The target is a DUF6922 domain-containing protein from unclassified Spirochaetota, or possibly one domain of it: MLYNFSMDSWINNLSPELFWDVLQSEINPEKHERWLVERVLQRGRWEDWLLVRANYGKNRLRNLSPQLKLDPKAENFLKIYCGT

The starting binder is a nanobody of 124 residues: QVQLVESGGGLVQAGGSLRLSCAASERTYNFARMGWFRQAPGKEREFVAAISRSGDTTDYADSVKGRFTISRDNNKNTISLQMNSLKPEDTAVYYCAAAVVDSDSRSEDAYDHWGQGTQVTVSS

Co-folded model of the target and the binder:
């Protein structure tokens, strides 16, 4: 099967502590990308970031960056990563 | 699969009132945001009102401010829309919507689950 099962699968590998206010099984990485990236950058562990980085990629994260509402530390981290 | 079921629509004279309700099939988890949209014949669907999980944050389209009130009962995972001082231009199919995560309350794209709609008709 070549559908989005692998994309949904990587959501299941994120720290369950990130999902205290939502059902992790209802998170769609395409539709909820802004929320998910914000959550991981502000509350996630390094391993959570590695999953986000691996599945979205630098170009997509750079394009998304202006739309994100991040605290100053997370914002600076993403700027450095994206080379901006 | 989450289902949203609207009720309370009908025919009412201008100046009248109606109360819409929306019940979600999911009873064990409160959505981050729920709201109402409407679509008049020949027009695009438009935002009406939204309410946060806690009920503390509400948003209303300018055209309905002061006339419509959204409320939420988290014990039953339901929302209501009290519509007062109804006008013929309020005639539309009203859709309930629910968002898994909180984001832009006015964008249809922010909502993950939609009801089938209930007709509201306001006659002069």
């Amino acid at each position: 099967m070549l559908y989005n099962f692998s994309m949904d699968s990587w959501i299941n590998n994120l720290s369950p502590e990130l999902f205290w206010d939502v059902l992790q099984s209802e998170i769609n990485p395409e539709k909820h990308e802004r929320w998910l990236v914000e959550r991981v950058l502000q509350r996630g562990r390094w391993e959570d970031w590695l999953l986000v980085r691996a599945n979205y990629g630098k170009n997509r994260l750079r394009n998304l960056s202006p739309q994100l509402k991040l605290d100053p530390k997370a914002e600076n981290f993403l700027k450095i990563y994206c080379g901006t | 699969q989450v289902q949203l079921v609207e009720s309370g629509g009908g025919l009412v004279q201008a100046g009248g009132s109606l109360r819409l309700s929306c019940a979600a099939s999911e009873r064990t988890y409160n959505f981050a945001r729920m709201g109402w949209f409407r679509q008049a014949p020949g027009k695009e669907r438009e935002f009406v009102a939204a309410i946060s999980r806690s009920g503390d944050t509400t948003d209303y389209a300018d055209s309905v401010k002061g006339r419509f009130t959204i409320s939420r009962d988290n014990n039953k995972n339901t929302i209501s829309l009290q519509m007062n001082s109804l006008k013929p231009e309020d005639t539309a199919v009203y859709y309930c919507a629910a968002a898994v995560v909180d984001s832009d309350s006015r964008s249809e794209d922010a909502y993950d689950h939609w009801g089938q709609g209930t007709q509201v008709t306001v006659s002069s």

The site on the target combines loop residues (Trp20, Asp21, Val22, Leu23, Ile27, Lys31, Lys69) with helical ones (Glu26, His32, Arg34, Trp35, Arg39), so greasy and charged side chains lie close together. Numbering runs sequentially along each chain and follows no antibody scheme. All structures and outcomes here are computed predictions, and nothing has been measured in an assay.

In the starting model, Tyr29 in the binder's CDR1 loop lies against target Asp21, Val22 and Leu23, while Arg53 in CDR2 hydrogen-bonds to the backbone of Asp21. CDR3 reaches target Glu26, Lys31, His32 and Trp35. Each mutant is made from the best design so far, the template, and is compared with it.

What happens when the binder takes Tyr29Gly and Val101Asn? The pair is predicted to be strongly deleterious. Glycine removes the ring that covers the target loop, and asparagine puts a polar amide where CDR3's Val101 meets target His32 and Trp35. The mutant cannot be placed reliably on the target, and either loss of nonpolar surface could be responsible.

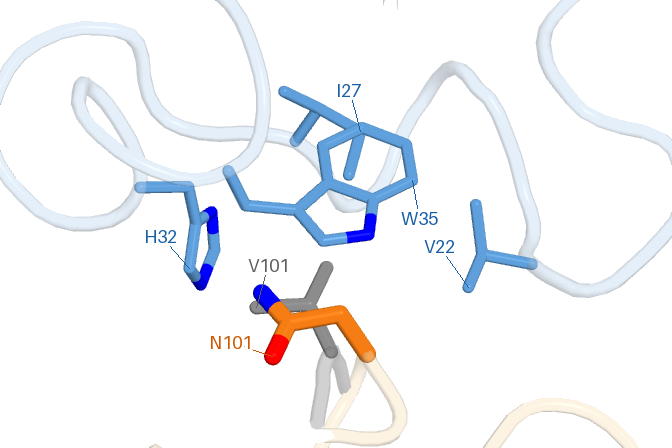
Val101Asn, with the old side chain in gray, the new one in orange, and target Val22, Ile27, His32 and Trp35 in blue. Dashes in these pictures mark polar contacts in a single prediction; the discussion ignores those that don't recur across predictions.

What about leucine at both positions, Tyr29Leu and Val101Leu? This mutant is predicted to be deleterious, and its placement is also uncertain. Both side chains remain hydrophobic, which suggests that size or shape matters too at one or both positions.

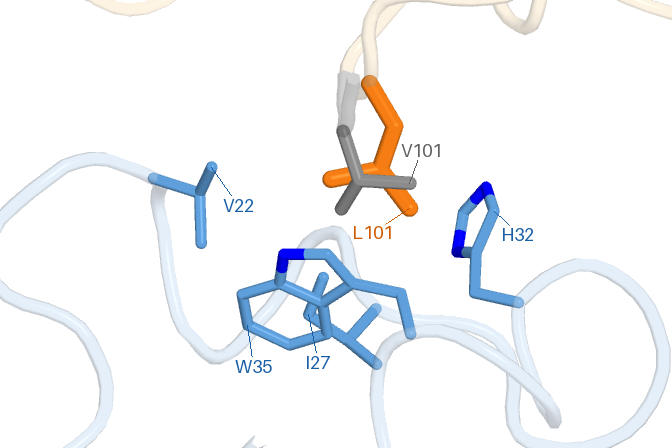
Val101Leu beside target Val22, Ile27, His32 and Trp35.

How do Asn30Lys and Phe31Leu fare in CDR1? They are predicted to be beneficial, and both enter the template. Neither old residue holds a steady contact, whereas Leu31 rests against target Leu23 and Glu26, and Lys30 grazes Leu23. The binder shifts, so that its Arg27 forms a salt bridge with target Glu26 and its Val100 reaches target Ile27. These gains apparently outweigh Tyr29 leaving target Val22 and Leu23, and Arg53 losing its backbone hydrogen bond.

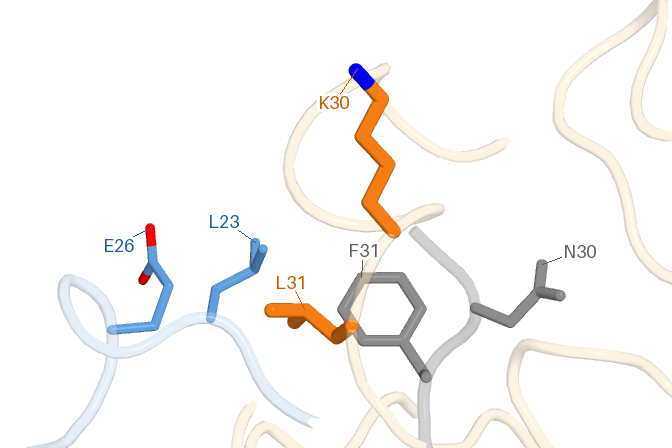
Phe31Leu and Asn30Lys with target Leu23 and Glu26.

What do Ala32Pro and Ser107Asp do? The prediction is strongly deleterious, with no dependable binding geometry. In the template, CDR1's Ala32 brushes target Asp21 and Val22, while CDR3's Ser107 has no steady partner. Proline restricts the backbone and might distort CDR1, though this pair cannot establish that.

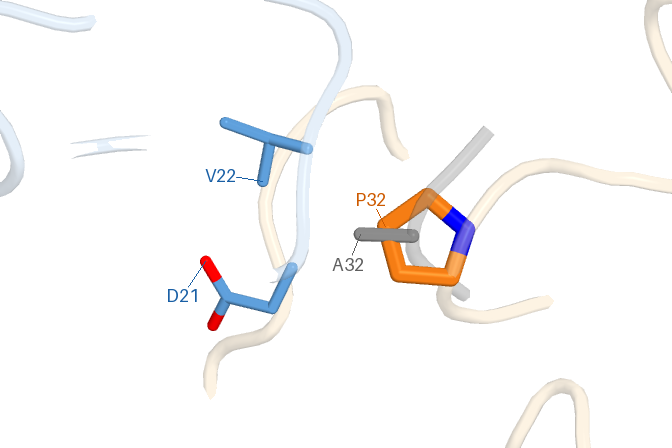
Ala32Pro near target Asp21 and Val22.

What does Asp102Ser do on its own? This CDR3 mutation is predicted to be beneficial and is carried forward. The aspartate only skims target Trp35, but serine hydrogen-bonds to target Asp21, and binder Arg53 gains a bond to the backbone of target Trp20. A likely reason is that a small hydroxyl can partner an acid that a second carboxylate would repel.

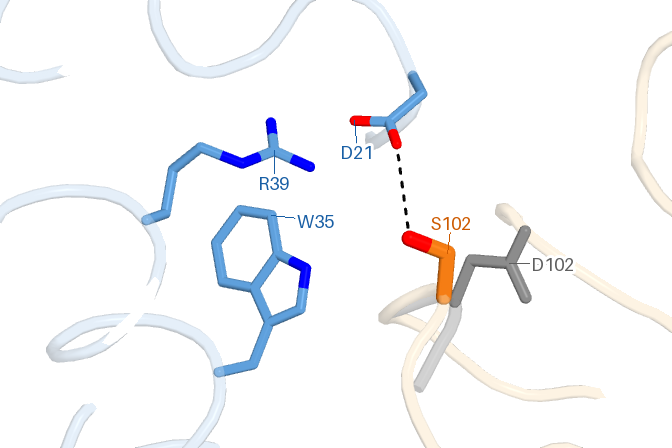
Asp102Ser among target Asp21, Trp35 and Arg39.

How does the new template respond to Lys30Leu and Ser102Asn? Together they are predicted to be deleterious. Leu30 lies along target Asp21, Val22 and Leu23, where lysine made only glancing contact, but Asn102 loses the serine's hydrogen bond. The binder moves, gaining a salt bridge from Arg53 to target Asp21 while its Arg27 and Leu31 leave target Glu26. The new contacts seem not to repay those losses.

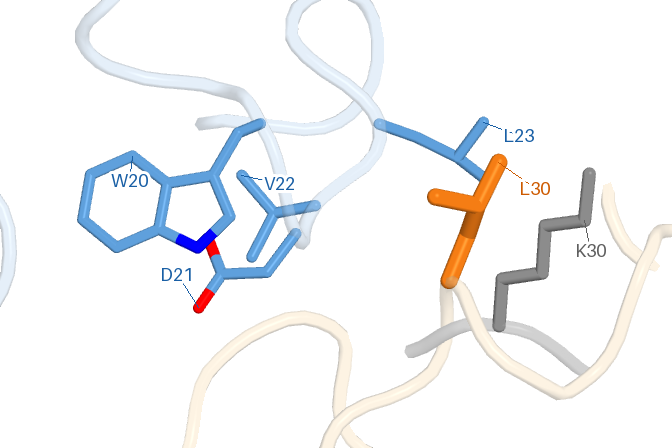
Lys30Leu by target Trp20, Asp21, Val22 and Leu23, with the old binder overlaid on the new pose.

What is the effect of Asp112Ile in CDR3? It is predicted to be strongly deleterious. The aspartate forms a salt bridge with target Lys31 and a hydrogen bond with target His32. An isoleucine side chain can make neither, and the model finds no convincing arrangement. As a single mutation, this points to Asp112 as a polar anchor.

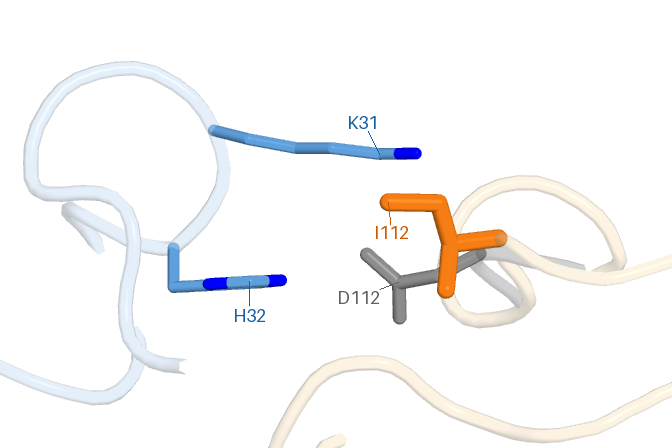
Asp112Ile overlaid on the earlier pose, next to target Lys31 and His32.

Where do Arg27Ser and Ser103Tyr lead? The computed effect is deleterious. In CDR3, Tyr103 replaces a faint contact with target Trp35 by packing against target Arg34 and bonding to the backbone of target Lys31. Ser27, however, gives up the salt bridge to target Glu26. The binder resettles with its Lys30 on the target loop, and its Leu31, Arg53 and Val100 all shed contacts, so any merit of the tyrosine is hidden.

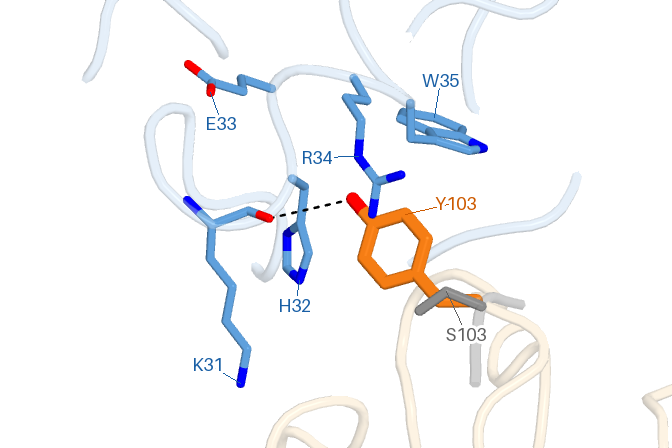
Ser103Tyr near target Lys31, Arg34 and Trp35, with the old binder overlaid on the new pose.

What follows from Val101Phe alone? A strongly deleterious effect is predicted, and the complex becomes poorly defined. An aromatic ring might seem a natural partner for target His32 and Trp35, but valine already lies against both. Phenylalanine is probably too bulky for the space.

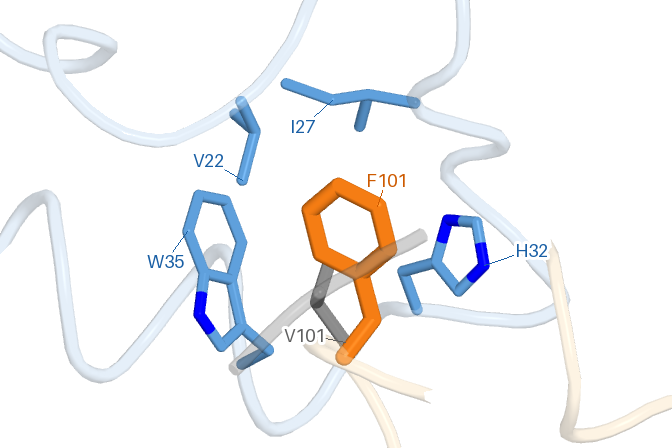
Val101Phe with target Val22, Ile27, His32 and Trp35.

How about Val100Thr with Asp112Leu? This combination is predicted to be strongly deleterious and yields no trustworthy pose. Threonine brings a hydroxyl to where valine sits against target Glu26, Ile27 and His32, while leucine removes the charge that pairs with target Lys31. Given Asp112Ile, losing the aspartate may be enough, leaving the threonine's effect unknown.

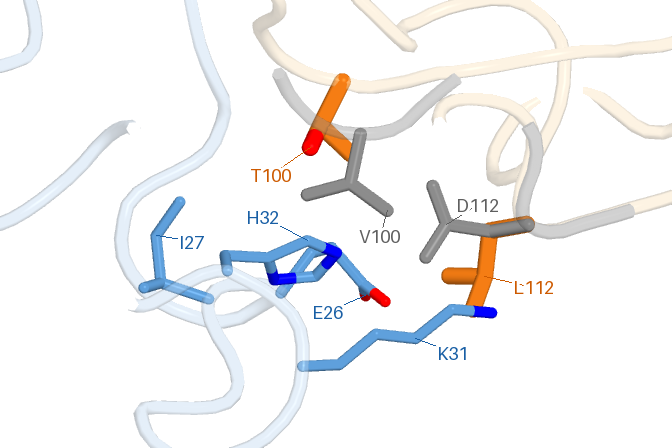
Val100Thr and Asp112Leu overlaid on the earlier pose, with target Glu26, Ile27, Lys31 and His32.

What comes of two new rings, Arg53Trp and Val100His? They are predicted to be strongly deleterious. The template's Arg53 bonds to the backbone of target Trp20, and its Val100 fits against the target near Ile27. Rigid, bulky rings could upset either spot, but without a reliable structure for the mutant the cause stays open.

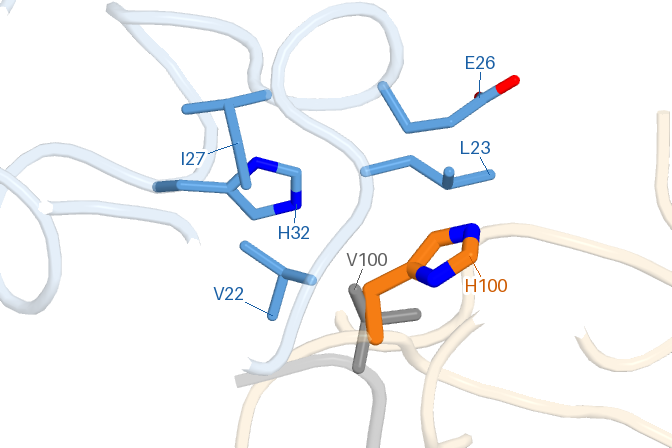
Val100His amid target Val22, Leu23, Glu26, Ile27 and His32.

Back in CDR1, what do Lys30Phe and Leu31His bring? The modelled outcome is strongly deleterious. Phe30 finds no lasting partner, and His31 merely brushes target Asp21, where leucine lay against target Leu23 and Glu26. Binder Tyr111 gains a backbone hydrogen bond to target Lys31, but the binder's Arg27 salt bridge and Arg53 hydrogen bond both disappear.

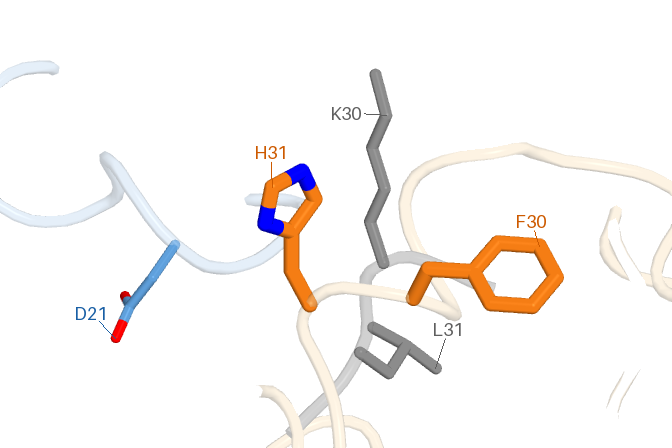
Leu31His and Lys30Phe near target Asp21, with the old binder overlaid on the new pose.

And Leu31Asn by itself? It is predicted to be deleterious. Asparagine is close to leucine in size but polar, and the packing against target Leu23 and Glu26 dwindles to a light touch on Glu26. Binder Arg53 also lets go of target Trp20. Leucine's nonpolar surface therefore appears to matter here.

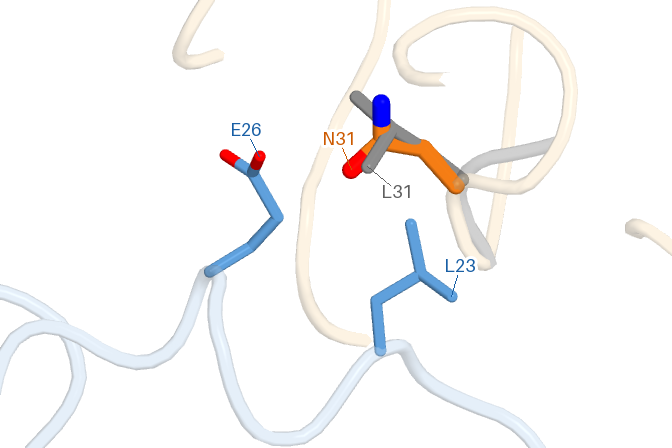
Leu31Asn beside target Leu23 and Glu26.

What if two arginines become aromatic, through Arg27Trp and Arg53Tyr? The swap is predicted to be strongly deleterious. Neither ring engages the target steadily, so the salt bridge to Glu26 and the bond to Trp20 go unreplaced. As the binder shifts, its Tyr29 returns to target Leu23 and its Val100 trades target Ile27 and His32 for Val22. Arginine's reach and polar tip probably suit at least one of these positions.

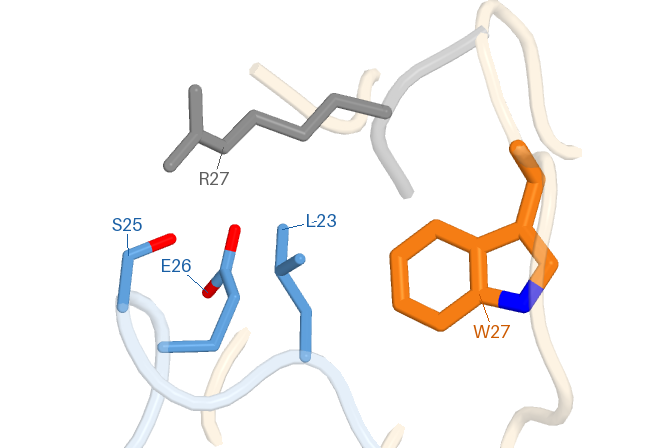
Arg27Trp with target Leu23, Ser25 and Glu26.

How do Ser107Asp and Asp109Glu play out in CDR3? They are predicted to be beneficial, and the template takes on both. Neither position had a steady contact before; now Asp107 just reaches target Arg34, while Glu109 still has none. Binder Ser102 also gains a hydrogen bond to target Arg39. Extra negative charge near the target's arginines may help, though the direct contacts explain little. Ser107Asp also appeared alongside Ala32Pro, which makes proline the likelier culprit there.

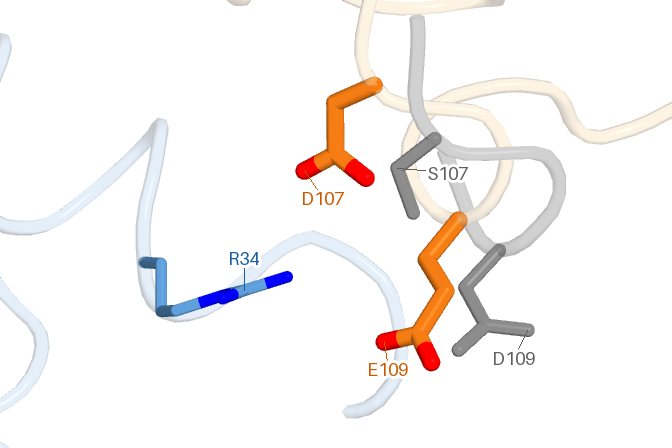
Ser107Asp and Asp109Glu with target Arg34.

What results from Asp56Ser and Ser102Glu? A strongly deleterious change is predicted. Position 56 in CDR2 has no steady contact either way. Ser102 by now hydrogen-bonds to target Asp21, Trp35 and Arg39, whereas glutamate only grazes Trp35. The binder repositions, with Arg53 pairing with target Asp21 as its Arg27 and Leu31 come away from target Glu26.

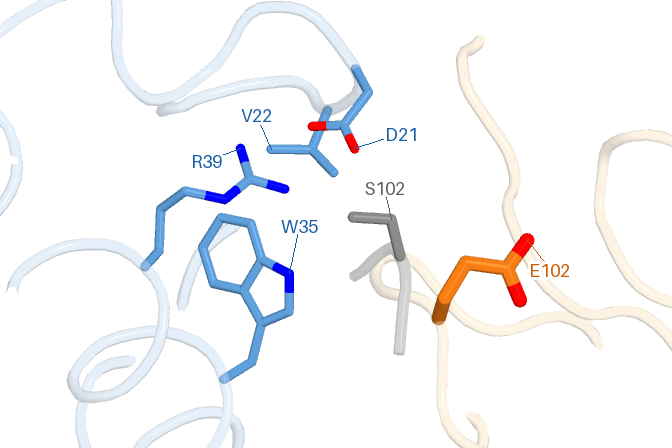
Ser102Glu among target Asp21, Val22, Trp35 and Arg39.

What about adding aspartates through Tyr29Asp and Ser52Asp? These are predicted to be strongly deleterious, although neither original residue has a steady contact in the template. Asp52 in CDR2 gains none, while Asp29 comes just within reach of target Asp21, where like charges may repel. The pose changes, bringing binder Lys30 onto the target loop and breaking the hold of Arg27 and Leu31 on target Glu26.

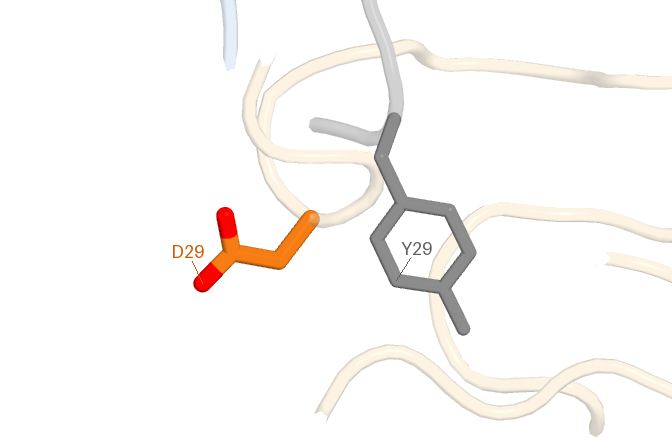
Tyr29Asp, with the old binder overlaid on the new pose and no target residue close enough to draw.

How does the reversion Leu31Phe combine with Ser102Gly? The mutant is predicted to be strongly deleterious. Phenylalanine loses leucine's contact with target Glu26, and glycine, lacking a hydroxyl, exchanges serine's hydrogen bonds for faint contact with target Val22 and Trp35. The binder also loses its Arg27 salt bridge and the packing of Ala32 against target Val22. Both mutations could contribute.

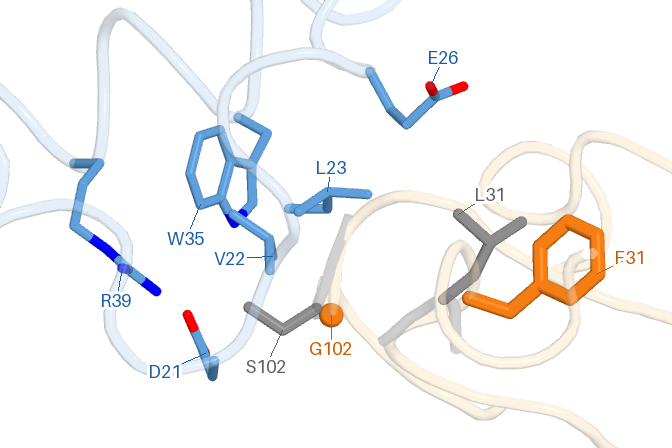
Ser102Gly and Leu31Phe with target Asp21, Val22, Leu23, Glu26, Trp35 and Arg39.

What does Ser102Glu do unaccompanied? It is predicted to be strongly deleterious, so it needs no help from Asp56Ser. Serine's hydrogen bonds again give way to a slight touch on target Trp35. In the shifted pose, binder Tyr29 engages target Leu23 and Glu26 while the binder's Arg27 and Leu31 release Glu26. Glutamate's length and its charge near target Asp21 are both plausible causes.

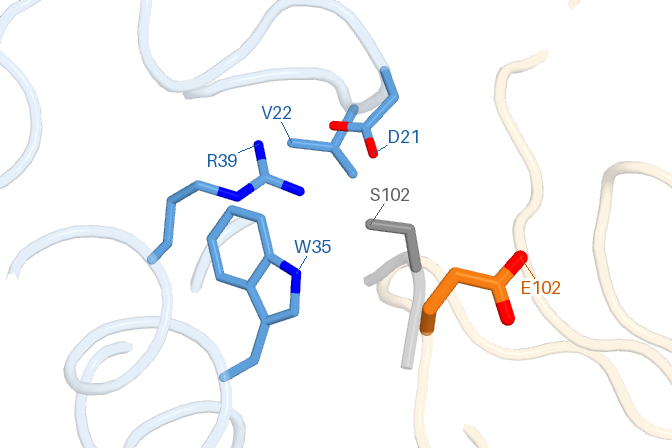
Ser102Glu next to target Asp21, Val22, Trp35 and Arg39.

The best design overall carries Asn30Lys, Phe31Leu, Asp102Ser, Ser107Asp and Asp109Glu. It is predicted to be far better than the starting nanobody, with moderate confidence in the modelled interface. Its sequence is: QVQLVESGGGLVQAGGSLRLSCAASERTYKLARMGWFRQAPGKEREFVAAISRSGDTTDYADSVKGRFTISRDNNKNTISLQMNSLKPEDTAVYYCAAAVVSSDSRDEEAYDHWGQGTQVTVSS

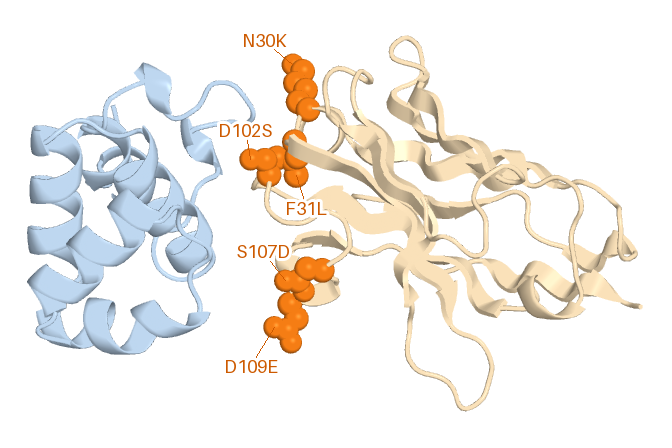
The final complex, with the target in pale blue, the binder in pale orange and the mutated side chains as orange spheres.

For this target, the predictions favor a CDR3 with compact side chains at its center. Val100 fits against target Glu26, Ile27 and His32, and Val101 against His32 and Trp35. Position 102 does best with serine, whose small hydroxyl bonds to target Asp21, Trp35 and Arg39, and position 112 with an aspartate facing target Lys31 and His32. Asp107 and Glu109 are favored as a pair, for less certain reasons.

In the other loops, the models prefer arginine at 27 and leucine at 31, both on target Glu26, a small alanine at 32 against target Val22, and arginine at 53 reaching the backbone of target Trp20. Single mutations support the choices at binder positions 31, 101, 102 and 112, while the rest depend on paired changes.

The predictions argue against a bulky ring at 101, an acid at 102, a hydrophobic residue at 112 and a polar one at 31. They also disfavor gaining contacts elsewhere at the cost of pulling the binder's Arg27 and Leu31 away from target Glu26.